# Interface mutations in a minibinder against a phage tail protein

The target is a phage tail protein, or possibly one domain of it. Its site consists of helices and adjoining loops that present a mix of hydrophobic and polar residues.

Target sequence: MELKQVDYPRGNEKVIAGHKLVFAPLPLGAIEKYQDQLSSASVPITTIIDVAHISLKRNYPDIQREFIADEILDMANMEEVLGLIINSSGLTHNGEKTGEQSGE

Starting binder sequence: NSNMTETERERDEAYRAAQEALEEKDRLKREAARASGEEREELELEAFRYLLLKNIDMMKYRRLSA

Modelled complex:
């Protein structure tokens, strides 16, 4: 099934598992619902998949949880993906310079 | 050989990133303590995001630690 993107996607764009994806900021409701699991020393894998689905669904309304679980996420990229989602949630508003303000 | 060195570098980078995120969280919490209303709420949310980023980096650090 084709992955249709919304007209004005929000968030950080990255190629993950060979897919060019835009990871939208989490809505505050998702942060509230998952804050305990996200604050855990070991974030449950089911939580990582759930949050990734919430983020990507904002830009790709037809994306399925099973596609994310089976095709996008793996043990090697899960921290990177989760970081993209969380970073988009906090830094897209006025953070365009934070990654390069020191000339990195 | 170089694979071991790359893993150790990646592990240390994750730890350093976690420390930086924790420092930013603490800075934002101090700034929030001097703010009120909507500004305080936004600063507290941003501080919480850095706490989550620190935890993510620590997950990676632990996974790459033997």
């Amino acid at each position: 099934m084709e992955l249709k993107q919304v007209d004005y996607p929000r968030g950080n764009e990255k190629v993950i598992a060979g897919h060019k994806l835009v990871f939208a900021p989490l809505p505050l409701g998702a942060i509230e619902k998952y804050q305990d699991q996200l604050s855990s020393a070991s974030v449950p894998i089911t939580t990582i998949i759930d949050v990734a689905h919430i983020s990507l669904k904002r830009n790709y309304p037809d994306i399925q949880r099973e596609f994310i679980a089976d095709e996008i996420l793996d043990m090697a990229n899960m921290e990177e993906v989760l970081g993209l989602i969380i970073n988009s949630s906090g830094l897209t508003h006025n953070g365009e310079k934070t990654g390069e303000q020191s000339g990195e | 050989n170089s694979n071991m060195t790359e893993t150790e570098r990646e592990r240390d980078e994750a730890y350093r990133a976690a420390q930086e995120a924790l420092e930013e969280k603490d800075r934002l919490k101090r700034e929030a303590a001097r703010a009120s209303g909507e500004e305080r709420e936004e600063l507290e949310l941003e501080a919480f995001r850095y706490l989550l980023l620190k935890n993510i980096d620590m997950m990676k650090y632990r996974r790459l630690s033997a």

The 66-residue binder faces the site with its second helix, which runs from target Leu28 and Ile31, past Leu38 and Ile86, to Ala41 and Glu79. Nothing here is measured: all structures and effects on binding are computed. Each candidate is made from the current lead, initially the starting design, and compared with it.

## 1. N55E

For the N55E candidate, the predicted result is a large loss of binding relative to the current lead. Binder Asn55 hydrogen-bonds to the backbone of target Ser39, whereas the mutant cannot be placed reliably on the target. Glutamate is longer, charged and unable to donate a hydrogen bond, so it probably makes a poor partner for this backbone.

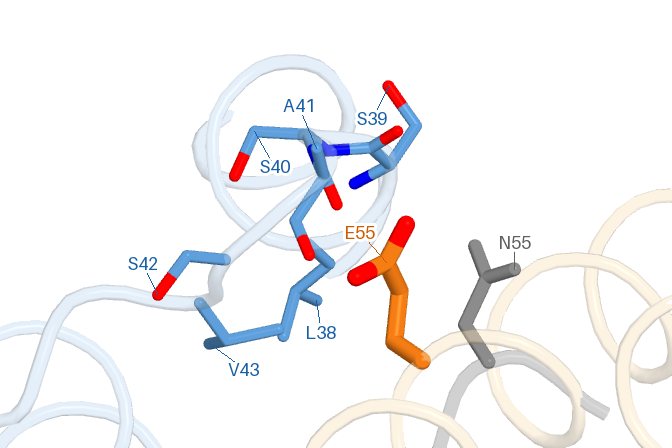
N55E beside target Leu38 through Val43, with the old side chain in gray, the new one in orange and target residues in blue. These views use one predicted model apiece and draw its polar contacts as dashes; the text counts only contacts that most of the models share.

## 2. L45P

With L45P, binding is expected to stay about level. Binder Leu45 rests against target Leu28, while proline finds no lasting partner, and binder Arg49 also loses target Ser89. These contacts at the end of the interface appear dispensable. The mutation is not retained.

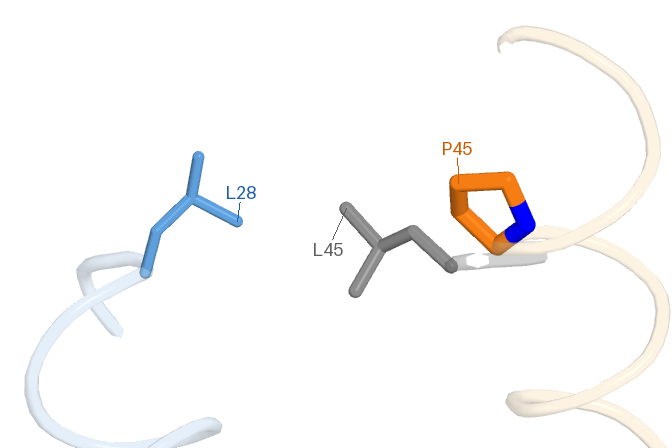
L45P beside target Leu28.

## 3. I56V

The I56V mutation leaves predicted affinity essentially unaltered. Valine keeps isoleucine's contacts with target Glu79 and Leu82, although binder Arg49 again loses target Ser89. A slightly smaller hydrophobic side chain seems to serve equally well here, and the current lead stays in place.

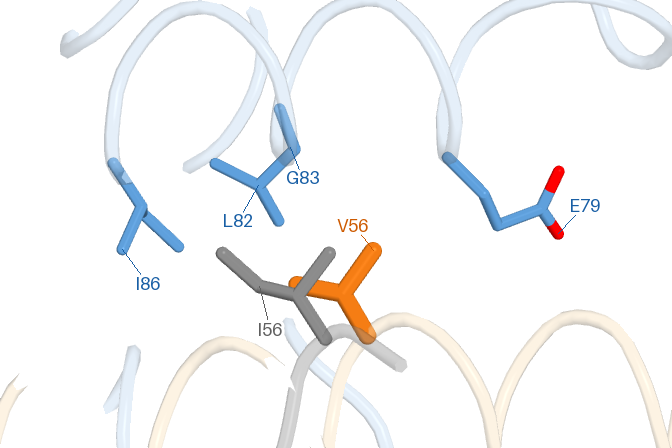
I56V with target Glu79, Leu82, Gly83 and Ile86.

## 4. Y50F, L53V and K60M

When Y50F, L53V and K60M are combined, the modelled interaction suffers severely. Binder Tyr50, Leu53 and Lys60 lie against target Leu91, Ile86 and Glu79, respectively, but the candidate has no dependable binding geometry. It removes a hydroxyl, shortens a hydrophobic side chain and takes away a positive charge beside an acid, any of which could contribute.

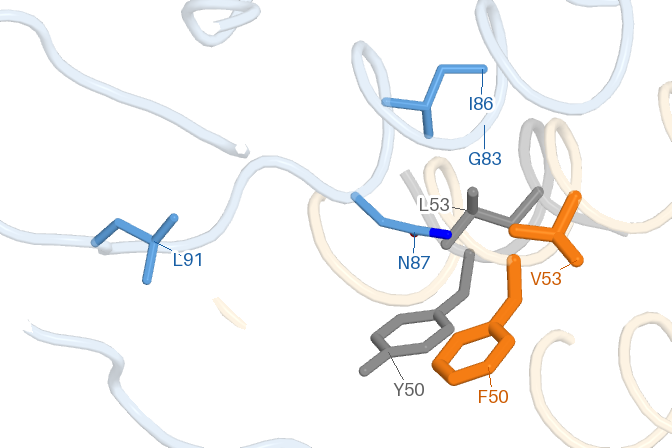
L53V and Y50F with target Gly83, Ile86, Asn87 and Leu91.

## 5. I56E

For I56E, the computed result is a large loss of binding. Binder Ile56 sits against target Glu79 and Leu82, and with glutamate the arrangement of the complex becomes uncertain. A carboxylate here would plausibly be repelled by the target's acid and poorly solvated beside its leucine.

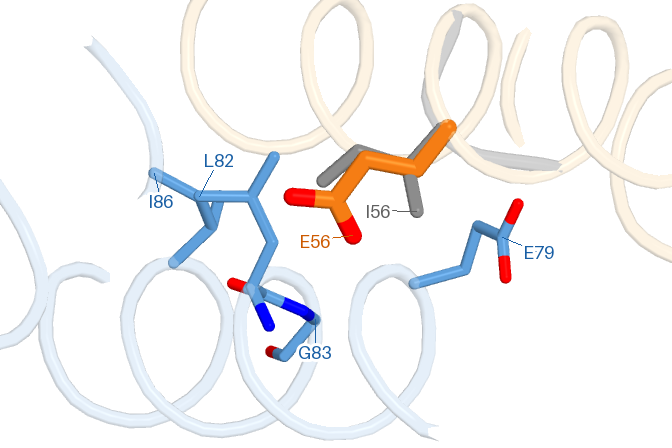
I56E laid onto the earlier design's pose, with target Glu79, Leu82, Gly83 and Ile86.

## 6. M59Y

Once M59Y is introduced, binding is expected to decrease sharply. Binder Met59 fits against target Val43 and Glu79, but no trustworthy placement emerges for the mutant. A rigid aromatic ring may be too bulky for a space that flexible methionine can follow.

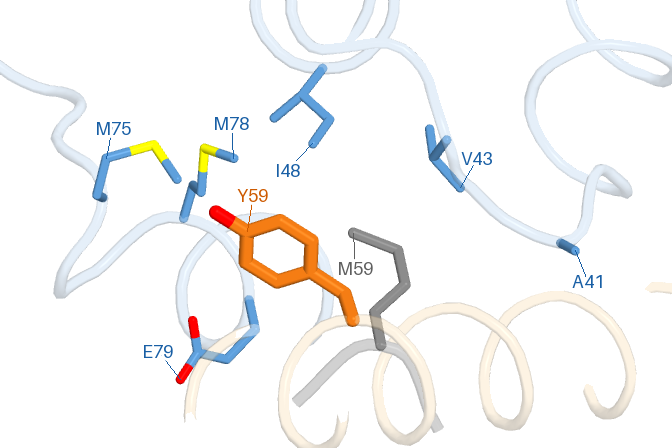
M59Y with target Ala41, Val43, Ile48, Met75, Met78 and Glu79.

## 7. F48I, L52H and I56M

Together, F48I, L52H and I56M decrease predicted affinity. In the current lead, Phe48 meets target Ile31 and Gln35, Leu52 meets target Leu38, Ser39 and Ile86, and Ile56 meets target Glu79 and Leu82. The candidate's own contacts are unresolved. A polar histidine between hydrophobic target residues is one possible cause, but its effect cannot be separated from the others.

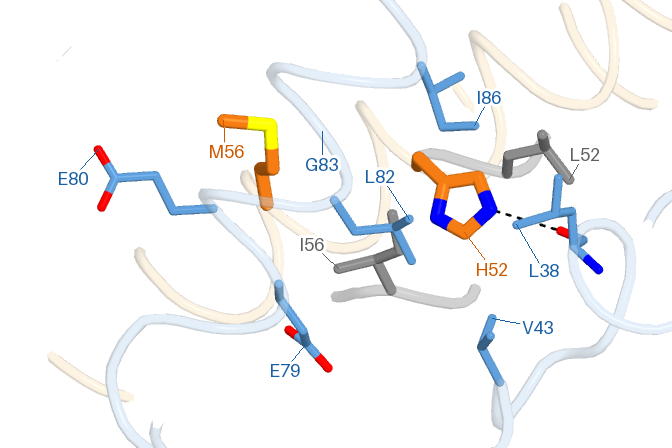
L52H and I56M with target Leu38, Val43, Glu79, Leu82 and Ile86.

## 8. R49M

The modelled interaction between the target and the R49M candidate benefits. Binder Arg49 lies against target Ile86 and Ser89; methionine keeps the first and exchanges the second for target Ile31. A long, uncharged side chain probably suits the space between these isoleucines better than a charged one. This candidate becomes the current lead.

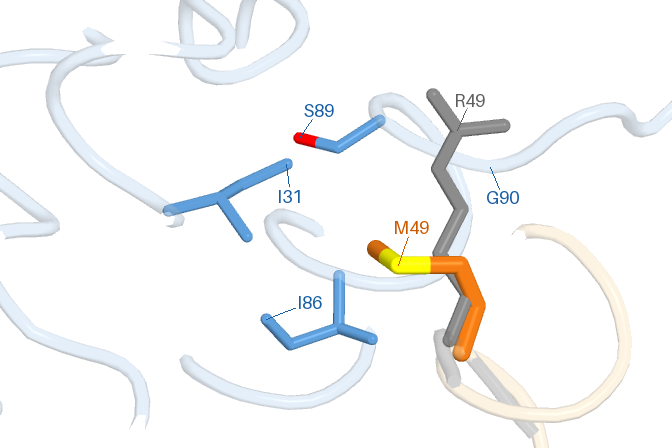
R49M with target Ile31, Ile86, Ser89 and Gly90.

## 9. M49N

For M49N, the prediction is a large loss of binding. Asparagine still touches target Ile86 but no longer reaches Ile31. Elsewhere, binder Tyr50 gains contact with target Leu91, and binder Asn55 gains a hydrogen bond to the backbone of target Ser40, without offsetting the loss. Length and hydrophobicity both appear to matter, and the binder keeps Met49.

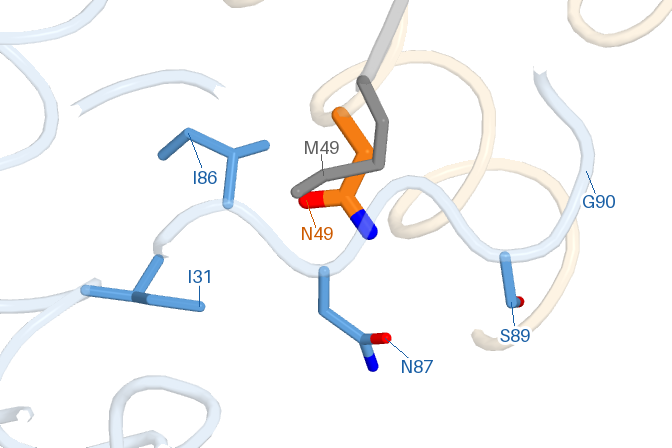
M49N with target Ile31, Ile86, Asn87, Ser89 and Gly90.

## 10. R63M

With R63M, binding is expected to fall far below that of the current lead. Binder Arg63 forms a salt bridge with target Glu79 and a hydrogen bond to the backbone of target Met75. Methionine can replace neither, which likely explains why the candidate lacks a well-defined position on the target.

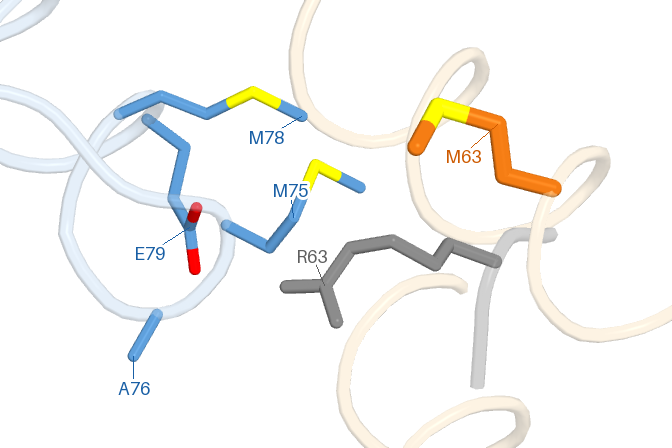
R63M with target Met75, Ala76, Met78 and Glu79.

## 11. M49R, M59E and R63V

The combination of M49R, M59E and R63V greatly decreases predicted affinity, and no reliable complex emerges. Binder position 49 reverts to the less favored arginine, Met59 becomes an acid where it touched target Ser42, Val43 and Glu79, and valine cannot make the polar bonds of binder Arg63. Charge repulsion near target Glu79 may add to the cost, although the individual shares are unknown.

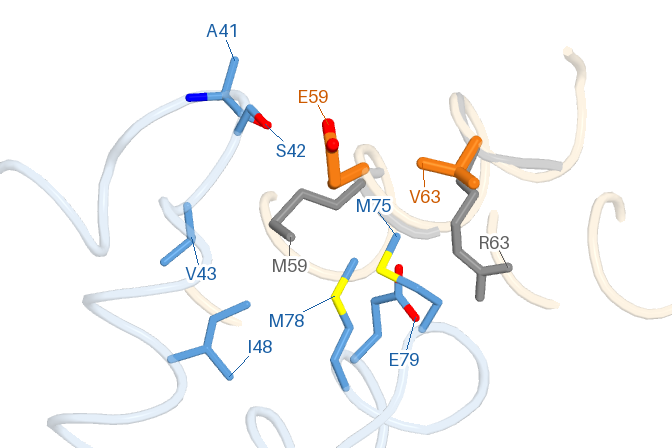
M59E and R63V laid onto the earlier design's pose, with target Ser42, Val43, Met75 and Glu79.

## 12. K25H, L52V and I56A

With K25H, L52V and I56A, the predicted interaction improves. Binder Val52 keeps target Leu38 and Ile86 and trades Ser39 for Leu82. Binder Ala56 touches only target Leu82, where isoleucine also reached Glu79 and Ile86. Position 25, on the binder's first helix, has no stable target contact before or after.

The binder shifts, bringing its Leu45 onto target Ile31, its Leu51 onto target Ser39, and its Asn55 into a hydrogen bond with the backbone of target Leu38. Smaller central side chains may let the helix settle more snugly, though no single mutation can be credited. All three are carried forward in the current lead.

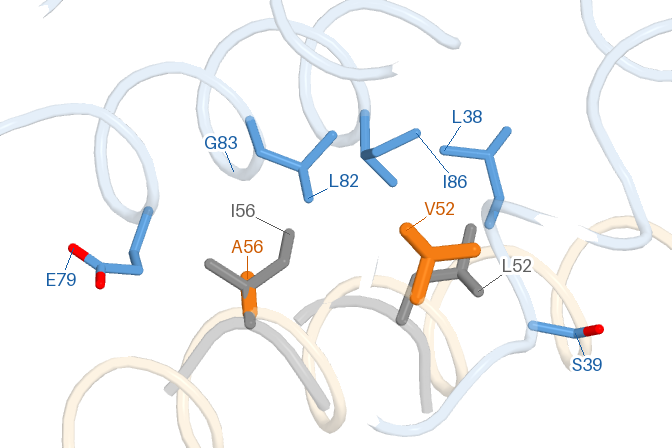
L52V and I56A with target Leu38, Ser39, Glu79, Leu82 and Ile86.

## 13. E6R

For E6R, the computed result is near parity in binding with the current lead. Neither glutamate nor arginine at this first-helix position engages the target consistently, which fits the indifference to charge reversal. The mutation is not kept.

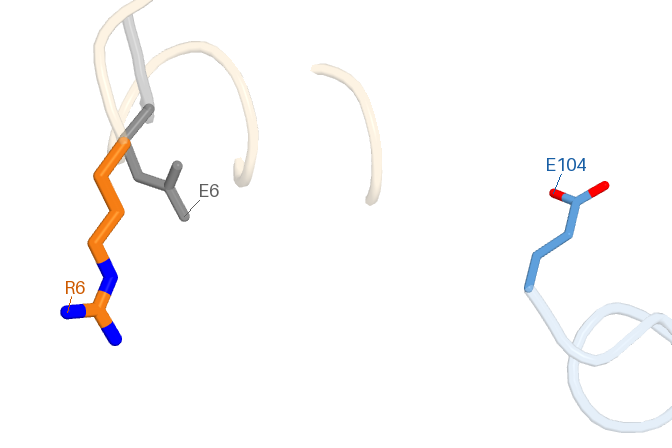
E6R with target Glu104.

## 14. Y50V, L53M and A56M

Once Y50V, L53M and A56M are introduced, binding is expected to drop steeply. Binder Val50 only grazes target Leu91, on which tyrosine rested, and binder Met53 keeps target Ile86 but loses Gly83 and Asn87. Binder Met56 extends beyond target Leu82 to Val43 and Glu79. Thinner packing at the first two positions, added bulk at the third, or both could be responsible.

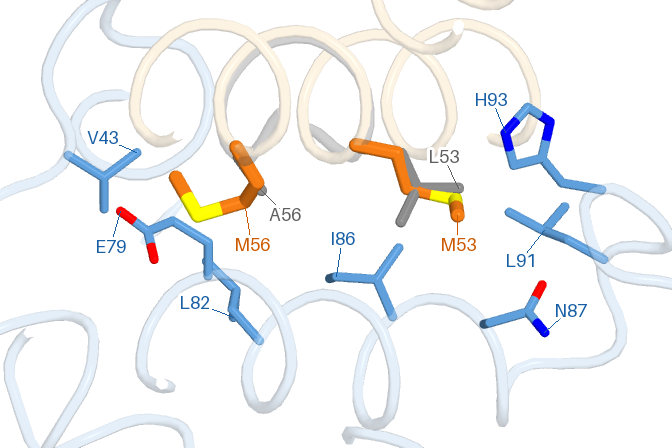
L53M and A56M with target Val43, Glu79, Leu82, Ile86, Asn87 and Leu91.

## 15. V52A

The V52A mutation strongly decreases predicted affinity. Binder Val52 spans target Leu38, Leu82 and Ile86, whereas alanine reaches only Ile86 and the binder moves. Alanine appears too small to fill a hydrophobic patch that accommodates valine or leucine.

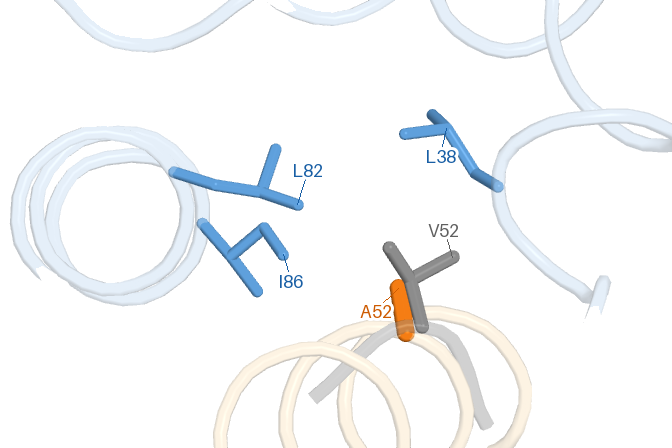
V52A with target Leu38, Leu82 and Ile86.

## 16. F48L, A56V and R62K

With F48L, A56V and R62K, the modelled interaction suffers heavily. Binder Phe48 covers target Ile31, Gln35, Leu38 and Ser39, of which leucine retains only Gln35. Binder Val56 adds target Glu79 to Leu82, while binder Lys62 loses arginine's hydrogen bond to the backbone of target Ala41.

Binder Leu51, Val52 and Asn55 also lose their respective contacts with target Ser39, Leu82 and Leu38. Much of the fit gained in candidate 12 thus seems undone, though no one mutation can be singled out.

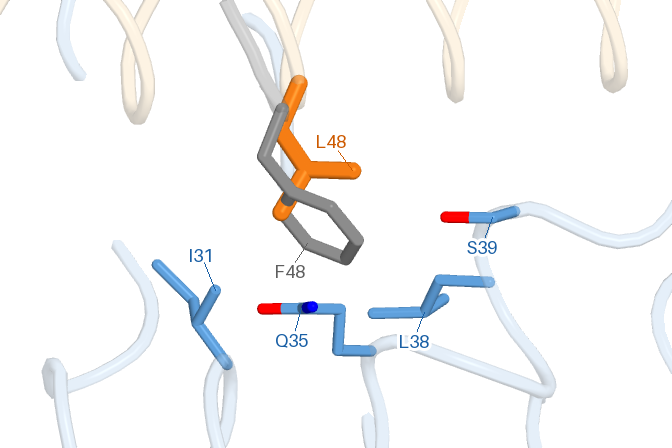
F48L with target Ile31, Gln35, Leu38 and Ser39.

## 17. E13R, N55G and A56H

For E13R, N55G and A56H together, the prediction is a large loss of binding, with the binder's placement left in doubt. Glycine removes the side chain that hydrogen-bonds to the backbone of target Leu38, Ser39 and Ser40, and histidine may crowd target Leu82 where alanine fitted. Replacing binder Glu13 could relieve repulsion from target Glu104, but any such benefit is hidden in this combination.

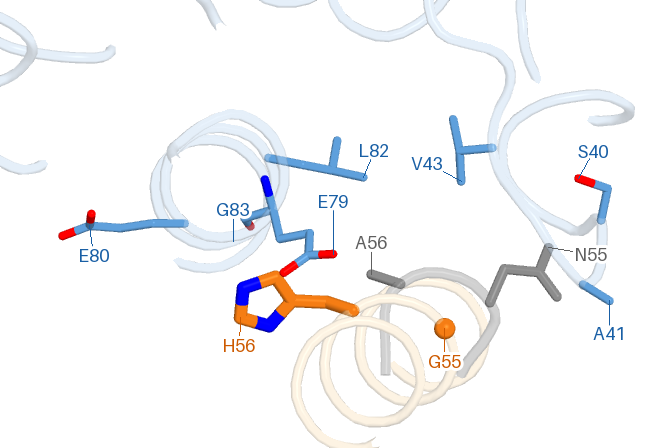
A56H and N55G with target Ser40, Ala41, Val43, Glu79 and Leu82.

## 18. L53E

With L53E, binding is expected to decrease greatly. Binder Leu53 lies across target Gly83, Ile86 and Asn87, while glutamate merely brushes the first two. The binder shifts, and its Glu46 loses target Leu91. This largely nonpolar surface probably offers too little to compensate for burying a charge.

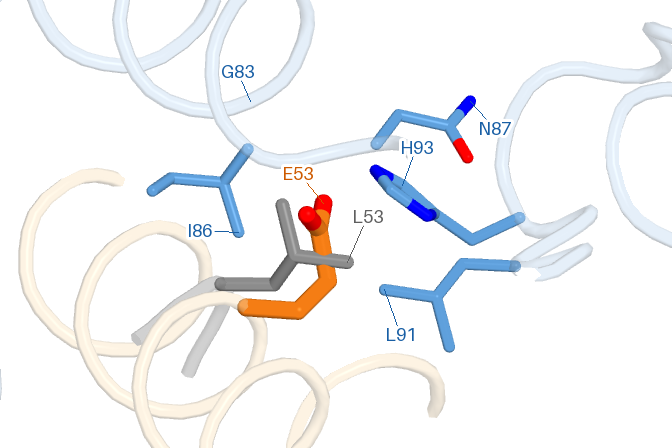
L53E with target Gly83, Ile86, Asn87, Leu91 and His93.

## What the predictions favor

Candidate 12 is the best design overall. It carries K25H, R49M, L52V and I56A, has a confidently modelled interface, and is predicted to bind far better than the starting design.

Final binder sequence: NSNMTETERERDEAYRAAQEALEEHDRLKREAARASGEEREELELEAFMYLVLKNADMMKYRRLSA

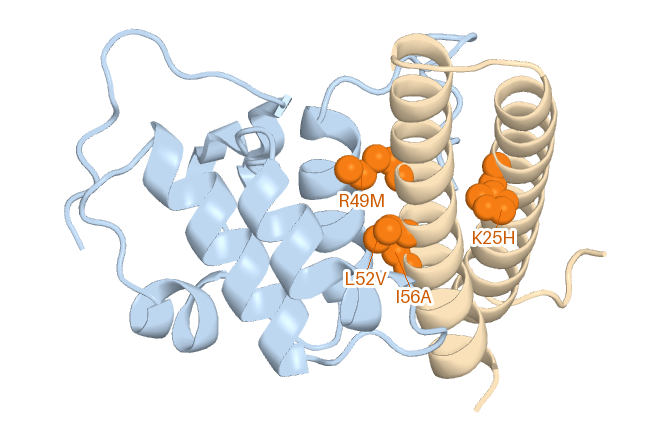
The final complex, with the target in pale blue, the binder in pale orange and side chains that differ from the start as orange spheres.

The predictions favor a helix with a hydrophobic face sized to target Ile31, Leu38, Leu82 and Ile86. On the binder, this means a long nonpolar side chain at 49, valine or leucine at 52, and leucine at 53, with flexible methionine at 59 beside target Val43. The best design also has aromatic residues at 48 and 50 and pairs Val52 with a small Ala56, although the evidence for these choices comes from combined mutations.

Polar binder residues complete the interface. Asn55 bonds to the target backbone from Leu38 to Ser40, and Arg63 engages target Glu79 and Met75. Binder Arg62 reaches the backbone of target Ala41, but is not tested alone. The predictions disfavor acids at binder positions 53, 55 and 56, a short polar residue at 49, alanine at 52, a bulky ring at 59 and loss of the arginine at 63.